User: The target is a bacterial PemK-like protein: MKESGQVVLFRFPLTDLAEGKLRPALLINEAPGPYDDWLICMVSSQLHQQIEGFDELIEEGDSDFQKSGLKKTSVVRISRLAVVEGDVLEGRIGRINSNRMQRTQRRLADWIGRSQSGAAESA
The starting binder is a nanobody: QLQLVESGGGLVQAGGSLRLSCTASGSAIEMGWFRQGPGKEREFVAVIYIEEGETYYVDSVKGRFTISRDNAKNTLYLQMNSLKSEDTAVYYCAALQSLGGRSYDYWGKGTRVTVSS
How does it sit on the target?

Expert: All structures and binding effects here are computed, not measured. With each chain numbered sequentially rather than by an antibody scheme, binder Phe44 and Tyr56 cover a largely hydrophobic target patch that includes Leu9, Pro24 and Ile93. Binder Tyr49, Leu99 and Tyr104 lie along the target loop from Ala18 to Leu22. Binder Glu30, Glu52 and Asp59 form salt bridges with target Arg11, Lys21 and Arg92, respectively.

User: Each variant builds on the incumbent, the best design so far. What does Tyr49Leu/Gly101Val do?

Expert: Predicted binding is about the same, so the starting design stays. Leu49 gives up the tyrosine's packing on target Lys21 and Leu22 and its hydrogen bond to the Leu22 backbone, while Val101 only grazes the target. New salt bridges, from binder Glu54 to target Lys72 and binder Arg102 to target Glu19, may compensate.

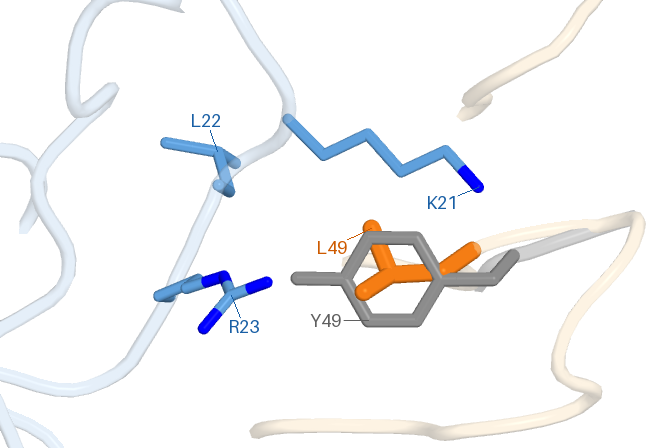
Tyr49Leu beside target Lys21, Leu22 and Arg23, with the old side chain gray, the new one orange and target residues blue. Only one of the repeated predictions is pictured each time, with dashes for its possible hydrogen bonds; the text follows the consensus of the predictions, so the two can differ.

User: What about Gly53Asp/Leu99Glu?

Expert: This variant is predicted to bind more weakly and is dropped. Leu99 rests against target Ala18 and Glu19, whereas Glu99 lies against target Lys21. Asp53 finds no lasting partner. A carboxylate may be a poor replacement for leucine near the acidic Glu19.

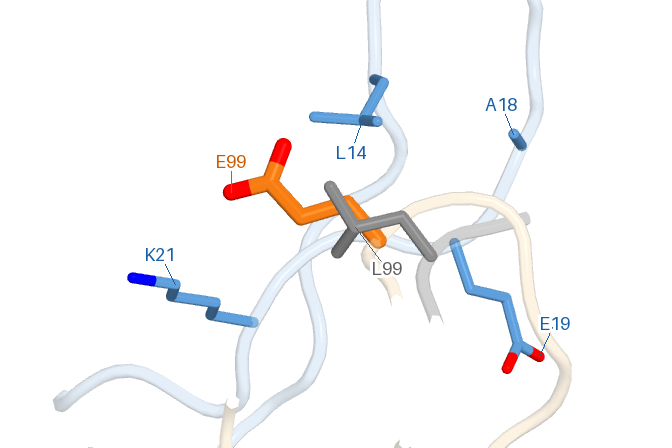
Leu99Glu near target Ala18, Glu19 and Lys21.

User: And Gly53Asp/Thr55Glu?

Expert: The pair is predicted to stabilize the complex and becomes the incumbent. Thr55 only brushes target Lys71, but the longer Glu55 packs against it and forms a salt bridge. Asp53 adds a backbone hydrogen bond to target Lys72, and binder Glu54 gains a hydrogen bond to target Ser45. An acidic loop seems to suit these neighboring lysines.

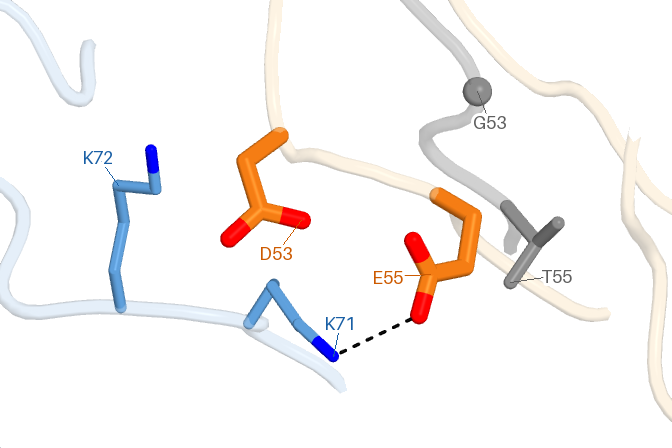
Thr55Glu and Gly53Asp with target Lys71 and Lys72.

User: How does Leu99Gln/Gly101His fare?

Expert: Predicted binding is weaker, so the incumbent stands. Leu99, which now sits against target Gly20 and Lys21, gives way to a glutamine with only glancing contacts, and His101 hardly engages. Binder Asp53 also loses its bond to target Lys72. Both polar replacements suggest that position 99 prefers a hydrophobic side chain, though neither comes alone.

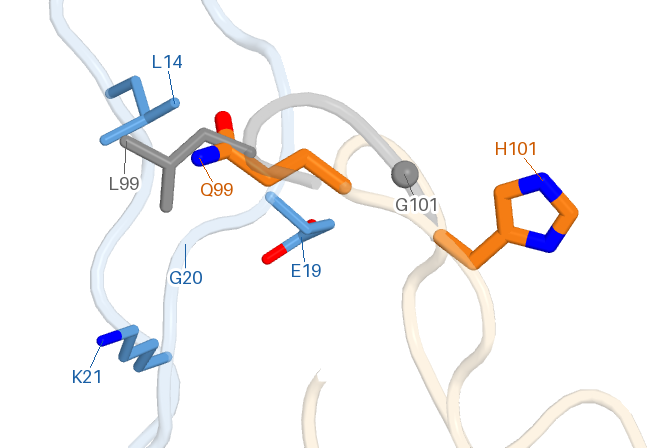
Leu99Gln and Gly101His near target Glu19, Gly20 and Lys21.

User: What happens with Glu54Lys/Glu55Tyr?

Expert: It is predicted to destabilize the complex greatly and is set aside. Lys54 loses the glutamate's salt bridge to target Arg23 and hydrogen bond to target Ser45. Tyr55 still packs against target Lys71 and hydrogen-bonds to it, but cannot pair with its charge. Removing two acids and adding a base probably clashes electrostatically with this positive surface.

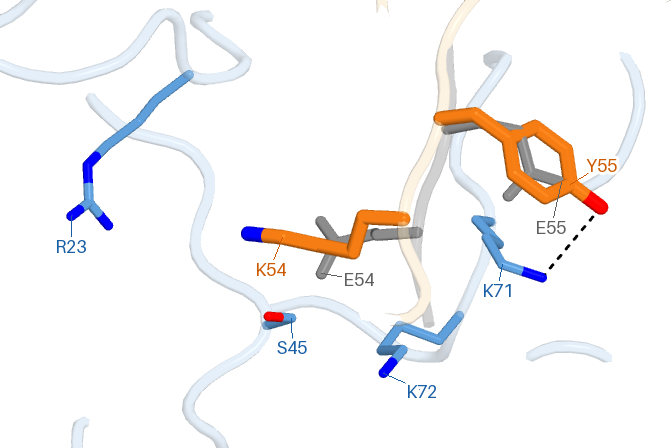
Glu54Lys and Glu55Tyr with target Arg23, Ser45, Lys71 and Lys72.

User: And Tyr56Met/Gly100Trp?

Expert: Predicted binding is far weaker, and neither mutation is kept. Met56 still covers target Leu9, Pro24 and Ile93 but misses Leu70. Trp100 loses the glycine's backbone hydrogen bond with target Glu19 and finds nothing in exchange. The cost could lie in losing the aromatic ring at 56, glycine's flexibility at 100, or both.

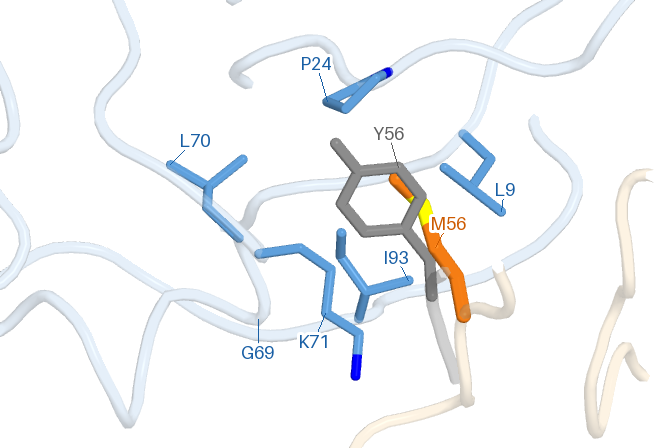
Tyr56Met among target Leu9, Pro24, Leu70 and Ile93.

User: What does Glu30Asp/Glu55Asp/Gly100Arg/Ser103Thr do?

Expert: The predicted effect is strongly negative, so the incumbent remains. No reliable binding arrangement emerges, leaving the new contacts unknown. In the incumbent, Glu30 and Glu55 pair with target Arg11 and Lys71, while Gly100 and Ser103 hydrogen-bond to target Glu19. Disturbing them all together may be too much.

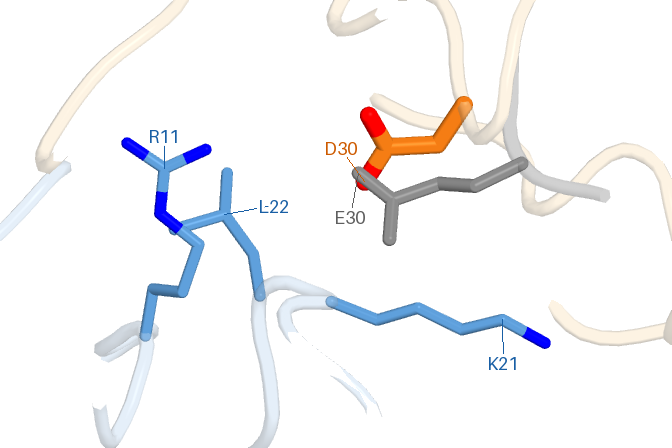
Glu30Asp with target Arg11, Lys21 and Leu22.

User: How about Tyr49Leu/Gly101Val/Tyr104Arg/Asp105Glu?

Expert: This variant is predicted to bind more tightly, and all four mutations carry forward. Unlike Asp105, Glu105 reaches target Arg11 for a salt bridge, despite lying near the like-charged target Glu19. Arg104 abandons the tyrosine's contact with target Leu22, and Leu49 and Val101 touch the target only lightly. Since those two are roughly neutral together in the starting design, the gain plausibly comes from the changes at 104 and 105.

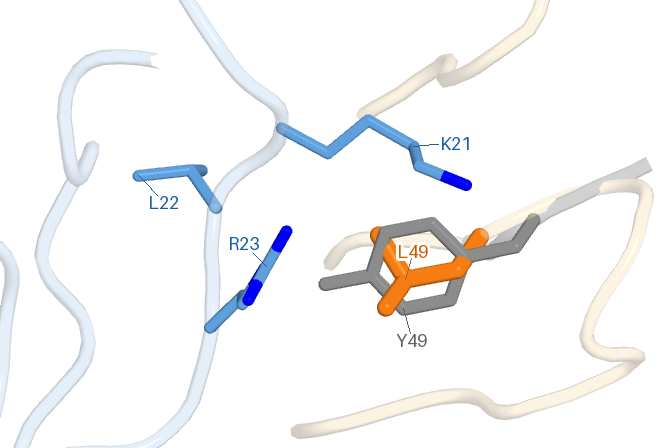
Tyr49Leu alongside target Lys21, Leu22 and Arg23.

User: What about Leu49Tyr/Glu55Thr?

Expert: Predicted binding is much weaker, so Leu49 and Glu55 stay. Tyr49 recovers its hydrogen bond to the target Leu22 backbone, but Thr55 forfeits the salt bridge to target Lys71, and binder Glu54 lets go of target Ser45. Losing the acid at 55 is the likelier cause.

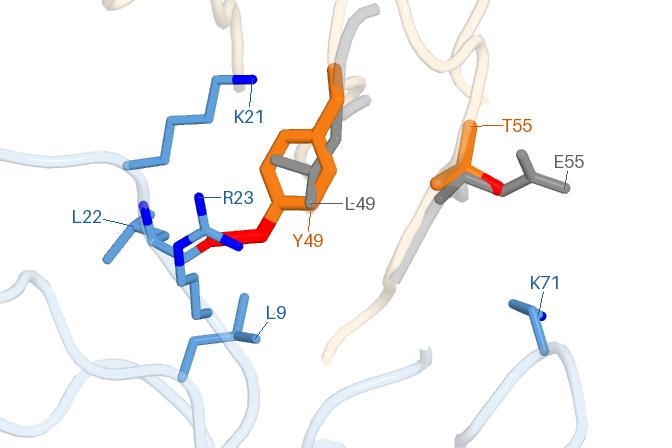
Leu49Tyr and Glu55Thr with target Lys21, Leu22 and Lys71.

User: And Glu51Gly/Ser98Lys?

Expert: The predicted effect is positive, making this the incumbent. Neither position holds a steady target contact before or after, so direct contacts do not explain it. Elsewhere, binder Ile29 and Ile50 gain backbone hydrogen bonds to target Lys21, and binder Leu49 settles against it. The mutations may let the binder's loops close around that lysine.

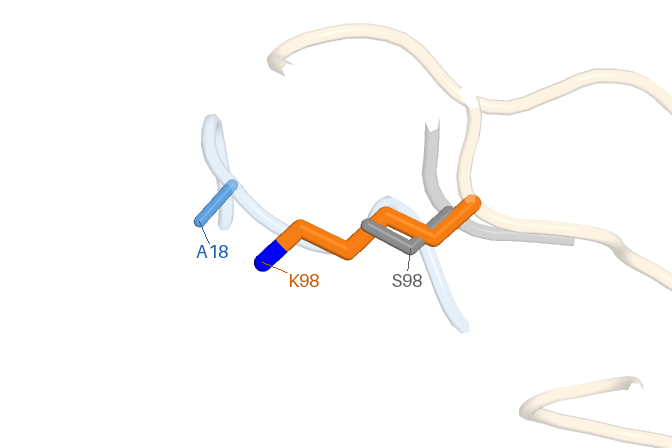
Ser98Lys shown with target Ala18.

User: What does Asp53Gly/Glu55Asp do?

Expert: It is predicted to bind more weakly and is not adopted. In the incumbent, Asp53 and Glu55 both form salt bridges with target Lys71. Gly53 removes one, and the shorter Asp55 keeps the other but loses the packing. Side-chain reach may matter here alongside charge.

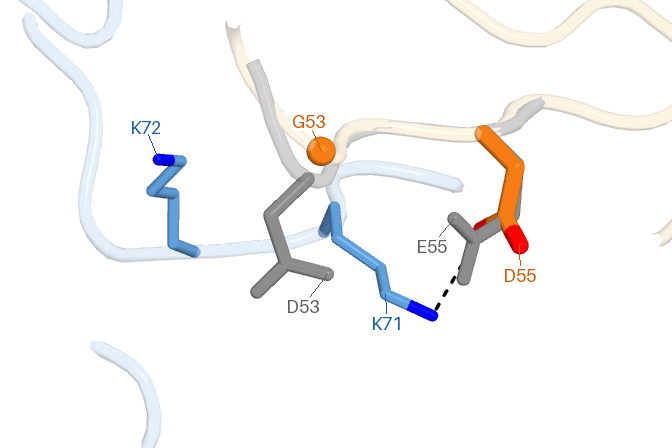
Glu55Asp and Asp53Gly beside target Lys71 and Lys72.

User: How does Glu52Tyr/Glu54Asp compare?

Expert: The pair is predicted to destabilize the complex severely, leaving the incumbent in place. Glu52 bridges target Lys21 and Arg23, whereas Tyr52 merely skims the surface. Asp54 retains the salt bridge to target Lys72 but not the hydrogen bond to Ser45. Binder Ile29 and Ile50 also lose their bonds to Lys21, suggesting that Glu52 helps position that lysine.

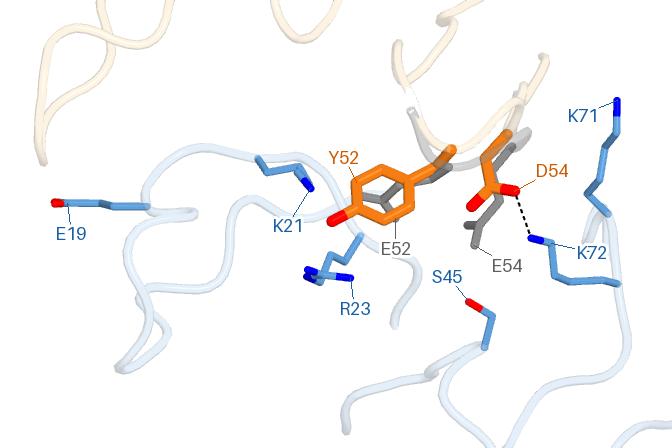
Glu52Tyr and Glu54Asp with target Lys21, Arg23, Ser45 and Lys72.

User: And Glu52Asp/Glu54Leu/Leu96Phe/Val101Thr?

Expert: Predicted binding is far weaker, and the variant is discarded. Asp52 pairs with target Lys21 but no longer Arg23, and Leu54 touches target Lys72 without a salt bridge. Phe96 lies against target Arg11 instead of Lys21. Thr101 gains packing against target Ala18 and a backbone hydrogen bond with Glu19, apparently too little to compensate.

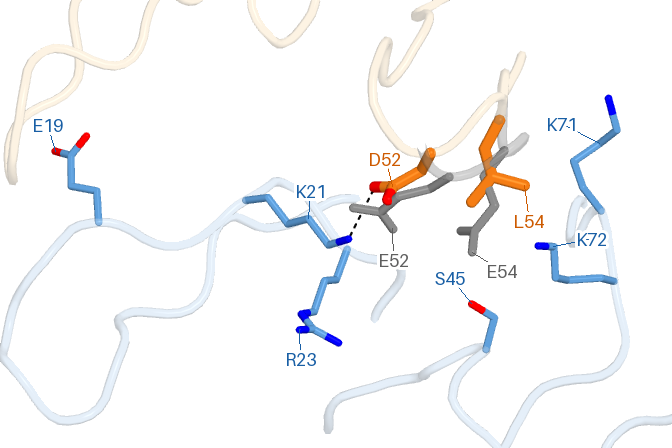
Glu52Asp and Glu54Leu with target Lys21, Arg23, Ser45 and Lys72.

User: What about Asp53Glu/Leu96Trp?

Expert: It is predicted to bind much more weakly, so the incumbent holds. Glu53 loses the salt bridge to target Lys71 despite keeping its charge. Trp96, like phenylalanine, leaves target Lys21 for Arg11, and binder Ile29 and Leu49 come away from Lys21 too. A large ring may not fit around that lysine.

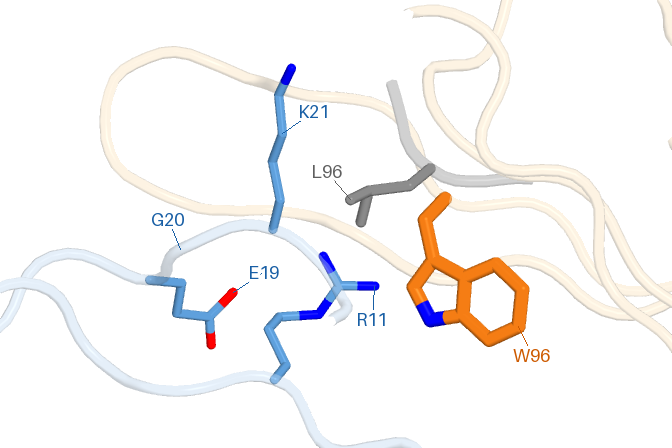
Leu96Trp near target Arg11, Glu19, Gly20 and Lys21.

User: What happens with Ile29Tyr/Leu96Lys?

Expert: The predicted effect is large and negative, and both mutations are dropped. Ile29 and Leu96 both pack against target Lys21, and neither replacement does. Tyr29 makes only faint contacts. Lys96 gains a salt bridge to target Glu19 but sits against the positive target Arg11, which probably offsets it.

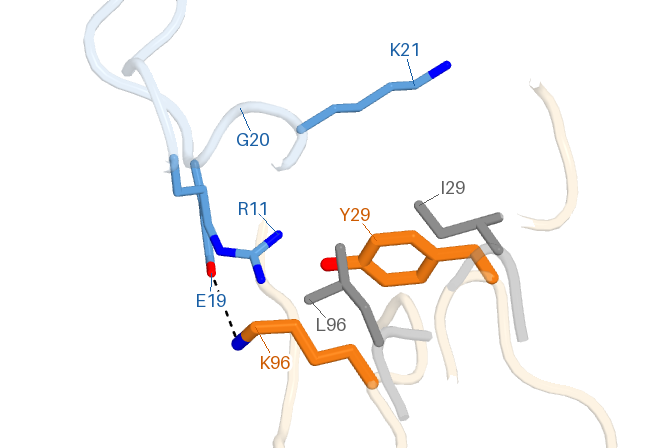
Leu96Lys and Ile29Tyr near target Arg11, Glu19 and Lys21.

User: And Arg104Tyr/Glu105Asp?

Expert: This reversal is predicted to destabilize the complex greatly, so Arg104 and Glu105 remain. Asp105 loses the salt bridge to target Arg11, and Tyr104 only grazes target Arg11 and Leu22. The binder shifts, and its Ile29 and Leu49 release target Lys21. Glutamate's extra length may help anchor the pose, though a role for Arg104 cannot be excluded.

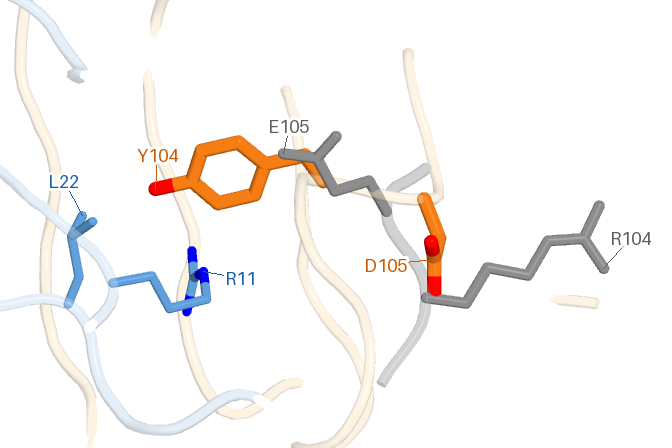
Arg104Tyr and Glu105Asp with target Arg11 and Leu22, the old binder superimposed on the new pose.

User: How does Leu49Phe/Ile50Tyr fare?

Expert: Predicted binding is much weaker, and the incumbent is unchanged. Phe49 keeps contact with target Lys21 and adds Leu22, but Tyr50 loses the backbone hydrogen bond to Lys21, and binder Glu52 parts from target Arg23 and Lys72. Since earlier designs accommodate an aromatic ring at 49, Tyr50 is the likelier problem.

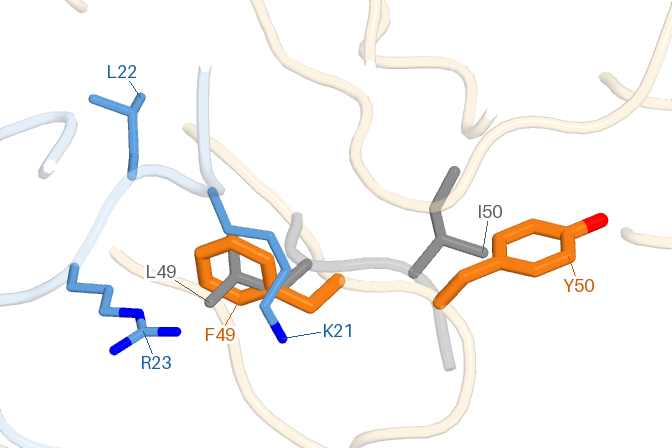
Leu49Phe and Ile50Tyr beside target Lys21, Leu22 and Arg23.

User: Which design is best overall, and what does this target want?

Expert: The best design is the last incumbent: QLQLVESGGGLVQAGGSLRLSCTASGSAIEMGWFRQGPGKEREFVAVILIGEDEEYYVDSVKGRFTISRDNAKNTLYLQMNSLKSEDTAVYYCAALQKLGVRSREYWGKGTRVTVSS
It carries Tyr49Leu/Glu51Gly/Gly53Asp/Thr55Glu/Ser98Lys/Gly101Val/Tyr104Arg/Asp105Glu and is predicted to bind far more tightly than the start, with a confidently modelled interface.

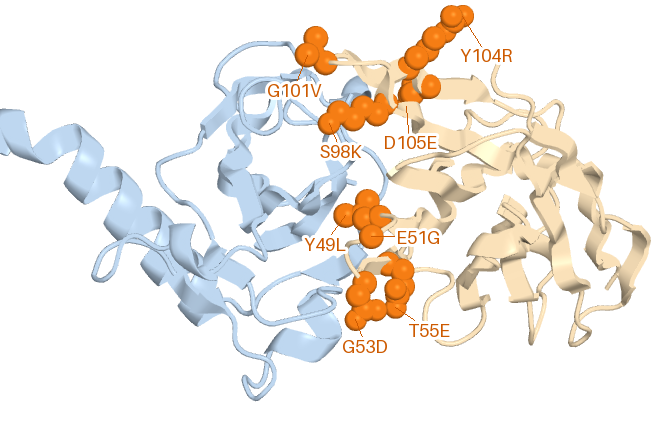
The final complex, with the target pale blue, the binder pale orange and side chains that differ from the start as orange spheres.

The predictions favor an acidic binder loop facing the target's basic residues: Glu52 for target Lys21 and Arg23, Asp53 and Glu55 for Lys71, and Glu54 for Lys72 and nearby Ser45. Binder Glu30 and Glu105 both pair with target Arg11. Around target Lys21, they favor the binder's aliphatic Ile29, Leu49 and Leu96, with backbone hydrogen bonds from Ile29 and Ile50. Binder Phe44 and Tyr56 cover the patch around target Leu9, and binder Asp59 holds target Arg92, although no variant probes 44 or 59.

Because the mutations come in groups, preferences at single positions are inferences. With that caution, the predictions favor keeping binder positions 52 to 55 acidic, retaining Leu99 and Gly100, and avoiding bulky rings at 29, 50 and 96 or lysine at 96. They also argue against treating the two acids as interchangeable, preferring glutamate at 52, 54, 55 and 105 but aspartate at 53.